Designing an antibody Fv against a GatB/YqeY domain-containing protein

The starting design pairs a heavy-chain and a light-chain variable domain on a mostly helical patch of a GatB/YqeY domain-containing protein from Coriobacteriia. All structures and binding effects here are computed predictions, not measurements.

Target: EVTAQIKRTLKQTNETLEMSEKVGNNAERTENLREQVAVLESLLPQQVSGDELVALVEKTIAELGATSKKDMGRVMGALTAATNGNFDKPAAAKEVGSRLS

Starting design: VH: EVQLQESGPSLVKPSQTLSLTCSVTGDSITSDIWSWIRKFPGNKLEYMGYISRSGTTYYHPSLKSRISITRDTSKNQYYLQLNSVTTEDTATYYCARDDFEYWGQGTSVTVSS VL: DIVLTQSPATLSVTPGDSVSLSCRASQSVYDYLHWYQQKSHESPRLLIKYANERASGIPSRFSGSGSGTDFTLSINSVETEDFGMYFCQQQFESLDTFGGGTKLEIK

Predicted structure:
């Protein structure tokens, strides 16, 4: 519930920021909106991405003994379980695909 | 040639545990991922779960509290255990290699008083 | 869960007709979509893997196409042994899901 309120506020704040950037007549207001967005984003769970994702992919492949393209769904599913679905799925699919022949 | 064969009871009473064995020949069960699938009356297929090359398991969320998949690498067998069955668990149960090129023949299980 | 919707539910044809069966995914499964045939009292038989690769021993009259969310199984000149159920399956995410099937039956 608190998370949903934060997401709604973030959506509204981003819409206001986009309008403020588009109009371009108040740089102080635009920067304050950017700061508000950053604060709101910091209150939400971060998705697993970047180097953390790469490490998790390597660990998951090793744990499953994954070796080829046929194992893609099992690796992706284990990543889902490990992160409760909160990971950069396209980046993970690319990383897994590059490691599985 | 890889072959899989299910074995176990064809009739189980409600609230009991369904236990099935999949015997694998022509491949080592530690060299691949192995699955259980079931087909309900009305031709609906449900993926139940797998056991990985390392022995790690994954289960369908709706079954997670009742299902166990295990293996015995010395016998080249893996197993399905489904606890607290109801008539809704009546189905044909298949074991399969997880690329689904090889399936067992299927074993029909009826849950009935 | 990724939902696979197969259409039509039943397809009545005469041997020799060419047909297409549809499978639509609720979100992208890339090319991790497989097709199976299942005749009465038999185990499923893998026909097409990864959207368009025929499995070993599958006649060339079977072909698959599509990617992402929209997939098609085509049978060129249906033969009498082809009647039965056809299922699609996605294997991109942890929980494999199957479509509800299309029954191919003789007209």
């Amino acid at each position: 519930e608190v998370t949903a309120q934060i997401k709604r506020t973030l959506k509204q704040t981003n819409e206001t920021l986009e309008m403020s950037e588009k109009v371009g007549n108040n740089a102080e207001r635009t920067e304050n909106l950017r700061e508000q967005v950053a604060v709101l984003e910091s209150l939400l769970p971060q998705q697993v991405s970047g180097d953390e994702l790469v490490a998790l992919v390597e660990k998951t492949i090793a744990e499953l003994g994954a070796t080829s393209k046929k194992d893609m769904g099992r690796v992706m599913g284990a990543l889902t379980a490990a992160t409760n679905g909160n990971f950069d799925k396209p980046a993970a699919a690319k990383e897994v695909g590059s490691r599985l022949s | 040639e890889v072959q899989l064969q299910e074995s176990g009871p064809s009739l189980v009473k409600p609230s009991q545990t369904l236990s099935l064995t999949c015997s694998v020949t022509g491949d080592s069960i530690t060299s691949d991922i192995w699955s259980w699938i079931r087909k309900f009356p009305g031709n609906k297929l449900e993926y139940m779960g797998y056991i990985s090359r390392s022995g790690t398991t994954y289960y369908h969320p709706s079954l997670k509290s009742r299902i166990s998949i295990t293996r015995d690498t010395s016998k080249n067998q893996y197993y399905l255990q489904l606890n607290s069955v109801t008539t809704e668990d009546t189905a044909t149960y298949y074991c399969a290699r997880d690329d689904f090129e090889y399936w067992g023949q299927g074993t029909s299980v009826t849950v009935s008083s | 869960d990724i939902v696979l919707t197969q259409s039509p539910a039943t397809l009545s044809v005469t041997p020799g007709d060419s047909v297409s069966l549809s499978c639509r995914a609720s979100q992208s499964v890339y090319d991790y979509l497989h097709w199976y045939q299942q005749k009465s009292h038999e185990s499923p038989r893998l026909l097409i893997k990864y959207a368009n690769e025929r499995a070993s021993g599958i006649p060339s009259r079977f072909s698959g196409s599509g990617s992402g969310t929209d997939f098609t199984l085509s049978i060129n000149s249906v033969e009498t042994e082809d009647f039965g159920m056809y299922f699609c399956q996605q294997q991109f995410e942890s929980l494999d899901t199957f479509g509800g099937g299309t029954k191919l039956e003789i007209k």

Numbering runs sequentially along each chain, not by an antibody scheme. The patch is rich in positive charge, which the binder meets with salt bridges. Heavy-chain D32 and D99 pair with target K70, heavy-chain D98 and light-chain D96 with target R74, light-chain D31 with target K69, and light-chain E93 with target K89. Aromatic side chains add packing, most broadly light-chain F92, which lies against target M72, M76, K89 and A93.

Q: How does heavy-chain R53K/T56S with light-chain Y32V/S94E compare with the starting design?

A: It is predicted to bind less well and is dropped. Beforehand, heavy-chain R53 pairs with target D71 and hydrogen-bonds to the target G65 backbone, while heavy-chain T56 grazes target E63. Light-chain Y32 rests on target K69 and M72, and light-chain S94 meets target R74 and G77. The variant cannot be placed reliably, so its contacts are unknown and no single substitution can be blamed.

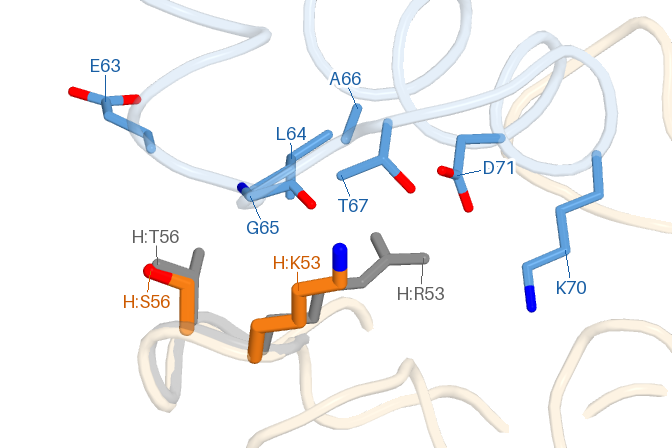
Heavy-chain R53K/T56S is overlaid on the earlier pose near target E63, G65, K70 and D71, with old side chains gray, new ones orange and target residues blue. Each close-up shows one of several predicted models, with close polar atoms joined by dashes; the text counts only contacts that most of the models share.

Q: Does heavy-chain I33S reduce affinity for the target?

A: No, predicted affinity seems steady, and the starting design stays. This CDR-H1 isoleucine only brushes target D71 and R74, so little appears to be lost when serine makes no lasting contact.

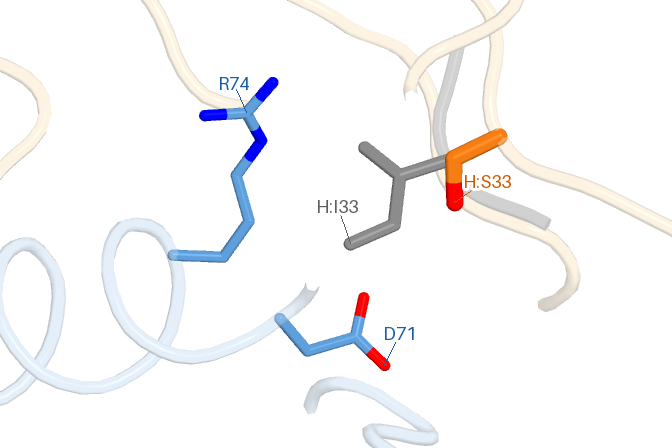
Heavy-chain I33S is shown with target D71 and R74.

Q: Is binding increased, decreased or unchanged by heavy-chain I33N/F100Y/E101D with light-chain S94Q?

A: Increased, by prediction, and this becomes the running best. In CDR-L3, light-chain Q94 keeps the packing on target G77 but trades a backbone hydrogen bond to target R74 for one with the target G73 backbone. Heavy-chain N33 still grazes target D71 and R74, position 100 gives up a faint contact with that arginine, and position 101 remains out of contact. The gain cannot be assigned to any one substitution.

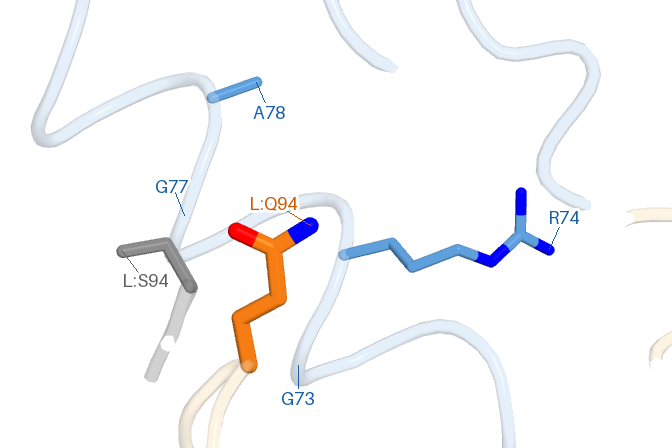
Light-chain S94Q is shown with target G73, R74, G77 and A78.

Q: Is light-chain D31E bad news for binding?

A: No, good news: predicted binding rises, and the substitution is kept. Both acids at this CDR-L1 position form a salt bridge with target K69. Glutamate is one methylene longer and may reach the lysine more comfortably.

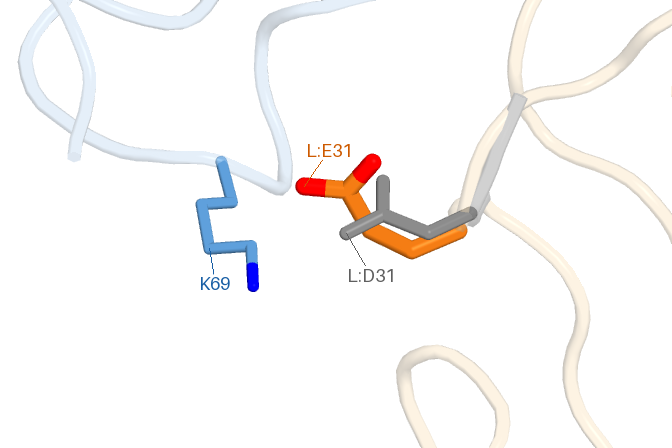
Light-chain D31E is shown with target K69.

Q: How does light-chain F92D fare against the running best?

A: It is predicted to fall far short and is dropped. The CDR-L3 ring covers target M72, M76, K89 and A93, whereas aspartate holds no steady contact. A small charged group probably suits this greasy surface poorly. The binder shifts, and new heavy-chain contacts with target L64, G65 and D71 do not compensate.

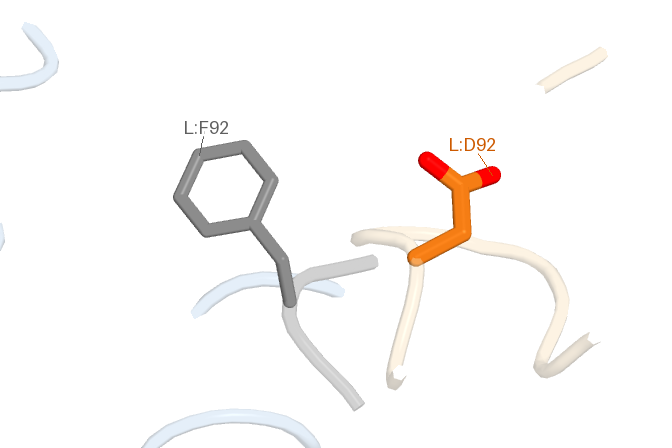
Light-chain F92D is shown with the old binder overlaid on the new pose.

Q: Does light-chain F92I reduce affinity?

A: Yes, predicted affinity decreases, so phenylalanine stays. Of the ring's partners, isoleucine retains only target M72, and the salt bridge from light-chain E31 to target K69 also goes. Hydrophobicity alone seems insufficient without the ring's reach and flat face.

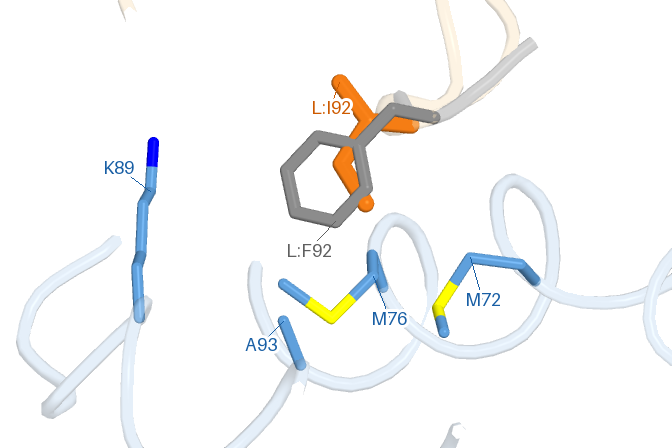
Light-chain F92I is shown with target M72, M76, K89 and A93.

Q: Is binding increased, decreased or unchanged by light-chain Y50N?

A: Greatly decreased in the model, so tyrosine stays. This CDR-L2 residue lies along target K69 and hydrogen-bonds to the target K70 backbone. Asparagine does neither, probably because it is too short. The pose shifts, and light-chain E31 loses its salt bridge.

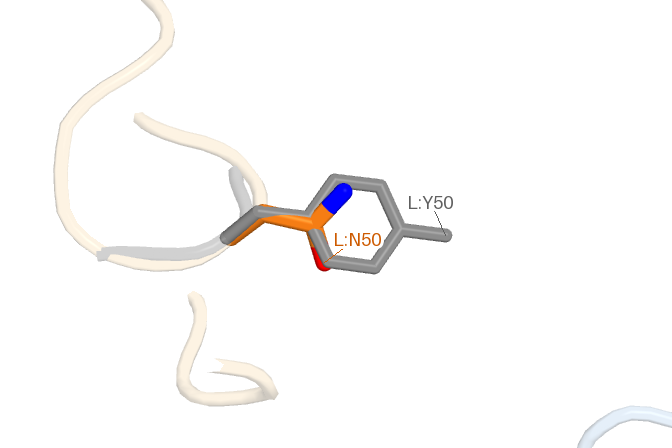
Light-chain Y50N is shown with the old binder overlaid on the new pose.

Q: Is heavy-chain D32E bad news for binding?

A: No, the prediction is neutral, and the running best is unchanged. Either acid in this CDR-H1 position pairs with target K70, suggesting that the salt bridge tolerates extra length.

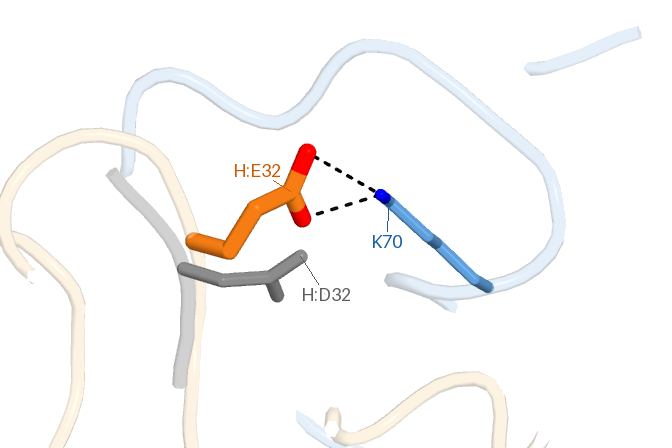
Heavy-chain D32E is shown with target K70.

Q: How does heavy-chain N33G/Y100F/D101E with light-chain E31F compare with the running best?

A: It is predicted to do far worse and is dropped. It removes the light-chain E31 acid that pairs with target K69, along with the heavy-chain N33 side chain, which by now rests on target R74. Heavy-chain Y100 and D101 have no stable contacts to lose. The missing salt bridge is a plausible cause, but the substitutions come together and yield no trustworthy pose.

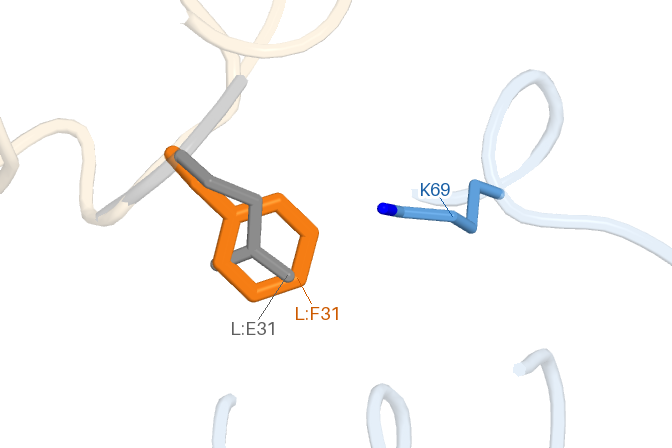
Light-chain E31F is overlaid on the earlier pose beside target K69.

Q: Does light-chain Y32F reduce affinity?

A: Yes, predicted affinity falls sharply, so tyrosine stays. The CDR-L1 ring keeps its contact with target M72 but loses target K69. Elsewhere, target R74 gains a salt bridge with heavy-chain D98 and parts from heavy-chain N33. Only a hydroxyl is removed, so it may help seat the ring beside the lysine, although no hydrogen bond from it to the target is seen.

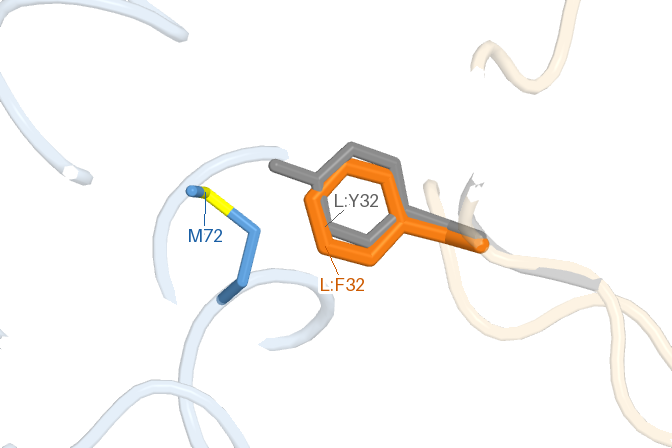
Light-chain Y32F is shown with target M72, the old binder overlaid on the new pose.

Q: Is binding increased, decreased or unchanged by heavy-chain D98S?

A: Increased, by prediction, and serine joins the running best. Although this CDR-H3 aspartate pairs with target R74 in the starting design, by this trial it merely grazes target K70. Serine has no lasting target contact, while light-chain Q94 gains packing on target G73 and heavy-chain N33 loses its packing on target R74. Removing a poorly paired charge may let the loops settle better.

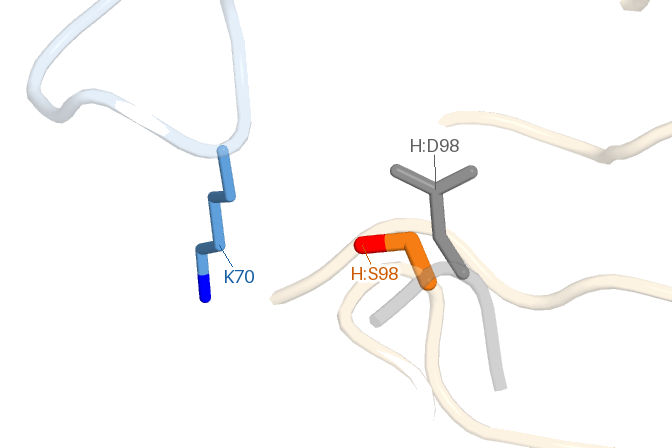
Heavy-chain D98S is shown with target K70.

Q: Is light-chain F92E bad news for binding?

A: Yes, predicted binding suffers badly, and phenylalanine stays. The ring spanning target M72, M76, K89 and A93 is gone, and the variant finds no dependable pose. As with aspartate, an acid seems a poor match for the methionines, even with a lysine nearby.

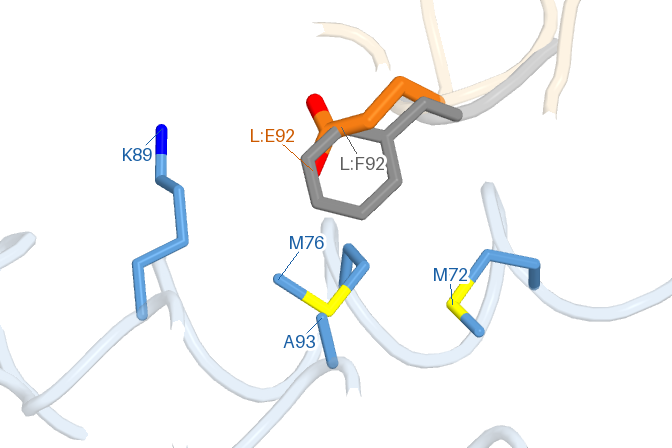
Light-chain F92E is overlaid on the earlier pose beside target M72, M76, K89 and A93.

Q: How does heavy-chain N33D with light-chain Y50R/E53R/F92Y fare against the running best?

A: It is predicted to bind far less well and is dropped. Heavy-chain D33 gains a salt bridge with target R74 but sits near the like charge of target D71. Light-chain R50 still lies on target K69 but lacks the hydrogen bond to the target K70 backbone, and light-chain position 53 loses its faint touch on target K69. Light-chain Y92 keeps only target M72 and M76, and light-chain E31 and E93 lose their salt bridges. Adding arginines near lysines may hurt, but this trial isolates no single cause.

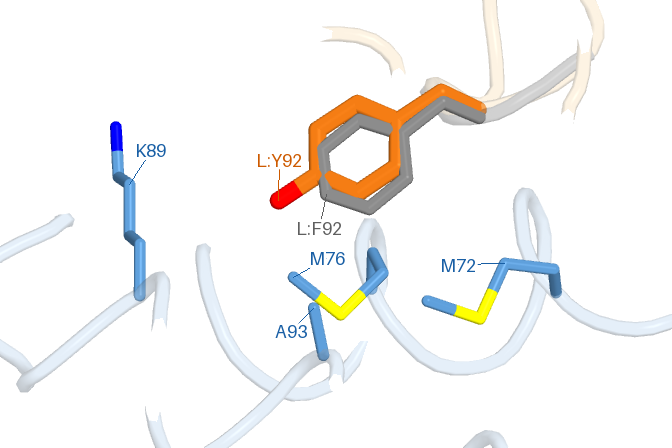
Light-chain F92Y is shown with target M72, M76, K89 and A93.

Q: Does light-chain N52D reduce affinity?

A: No, predicted affinity seems steady, and asparagine stays. Neither side chain at this CDR-L2 position engages the target, so the added charge apparently finds no partner. The backbone hydrogen bond between light-chain Q94 and target G73 disappears without evident cost.

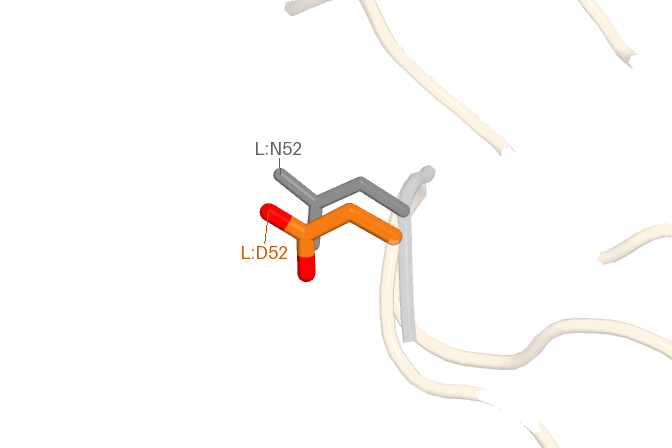
Light-chain N52D is shown in close-up.

Q: Is binding increased, decreased or unchanged by heavy-chain D32I?

A: Greatly decreased in the model, so aspartate stays. Isoleucine touches target K70 but cannot form the salt bridge. Light-chain E31 also loses its pairing with target K69, and light-chain Q94 its packing on target G73. Since glutamate is tolerated here, negative charge appears to be what matters.

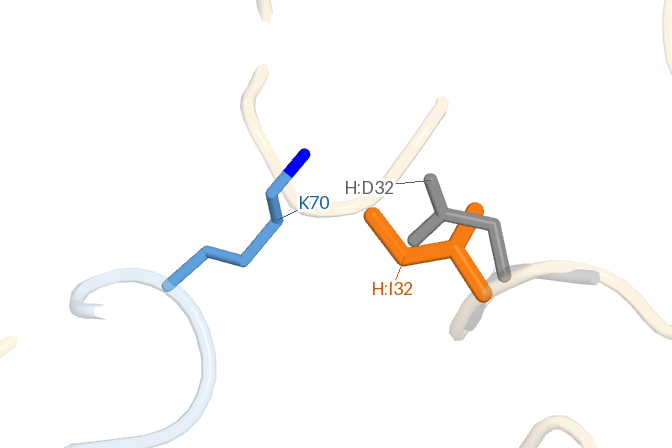
Heavy-chain D32I is shown with target K70.

Q: Is heavy-chain Y50F bad news for binding?

A: Yes, predicted binding drops steeply, and tyrosine stays. Both rings at this CDR-H2 position rest on target R74. The hydroxyl seems important, but the contacts do not explain why.

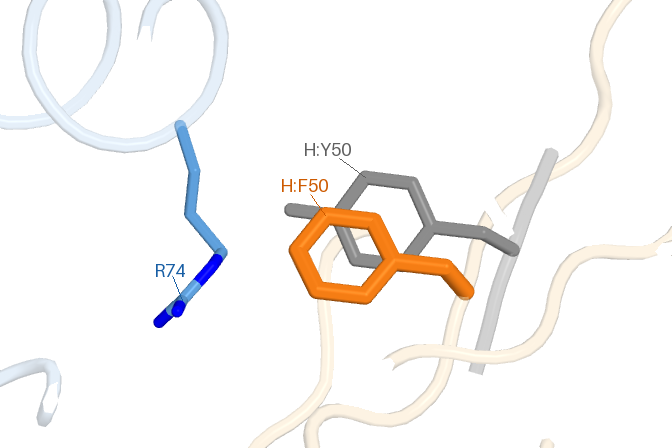
Heavy-chain Y50F is shown with target R74.

Q: How does heavy-chain S52A compare with the running best?

A: It probably matches it in predicted binding and is not adopted. The CDR-H2 serine only skims target R74, and alanine makes no stable contact, so this hydroxyl appears dispensable.

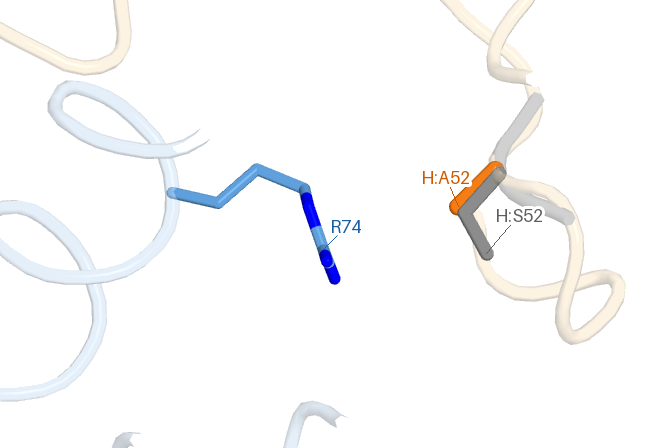
Heavy-chain S52A is shown with target R74.

The best design overall carries heavy-chain I33N/D98S/F100Y/E101D and light-chain D31E/S94Q. It is predicted to bind far better than the start, with moderate confidence in its modelled interface.

Final design: VH: EVQLQESGPSLVKPSQTLSLTCSVTGDSITSDNWSWIRKFPGNKLEYMGYISRSGTTYYHPSLKSRISITRDTSKNQYYLQLNSVTTEDTATYYCARSDYDYWGQGTSVTVSS VL: DIVLTQSPATLSVTPGDSVSLSCRASQSVYEYLHWYQQKSHESPRLLIKYANERASGIPSRFSGSGSGTDFTLSINSVETEDFGMYFCQQQFEQLDTFGGGTKLEIK

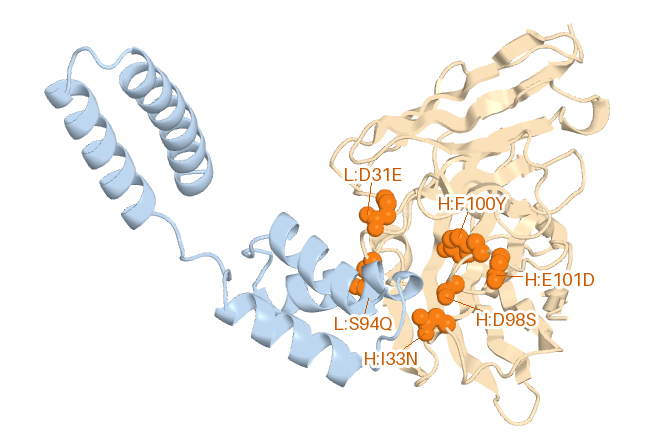
The final complex shows the target in pale blue and the binder in pale orange, with side chains that differ from the start as orange spheres.

The predictions favor acids placed directly against the target's lysines: aspartate or glutamate at heavy-chain 32 for target K70, and glutamate at light-chain 31 for target K69. Light-chain E93 with target K89 and heavy-chain R53 with target D71 also form salt bridges, though neither is tested alone. An acid is not favored everywhere, since serine does better at heavy-chain 98.

They also favor particular aromatics: phenylalanine at light-chain 92 over target M72 and M76, tyrosines at light-chain 32 and 50 beside target K69, and tyrosine at heavy-chain 50 against target R74. They argue against an acid or a smaller hydrophobe at light-chain 92, a short polar side chain at light-chain 50, a hydrophobe in place of the acid at heavy-chain 32, and removing the hydroxyl from light-chain Y32 or heavy-chain Y50.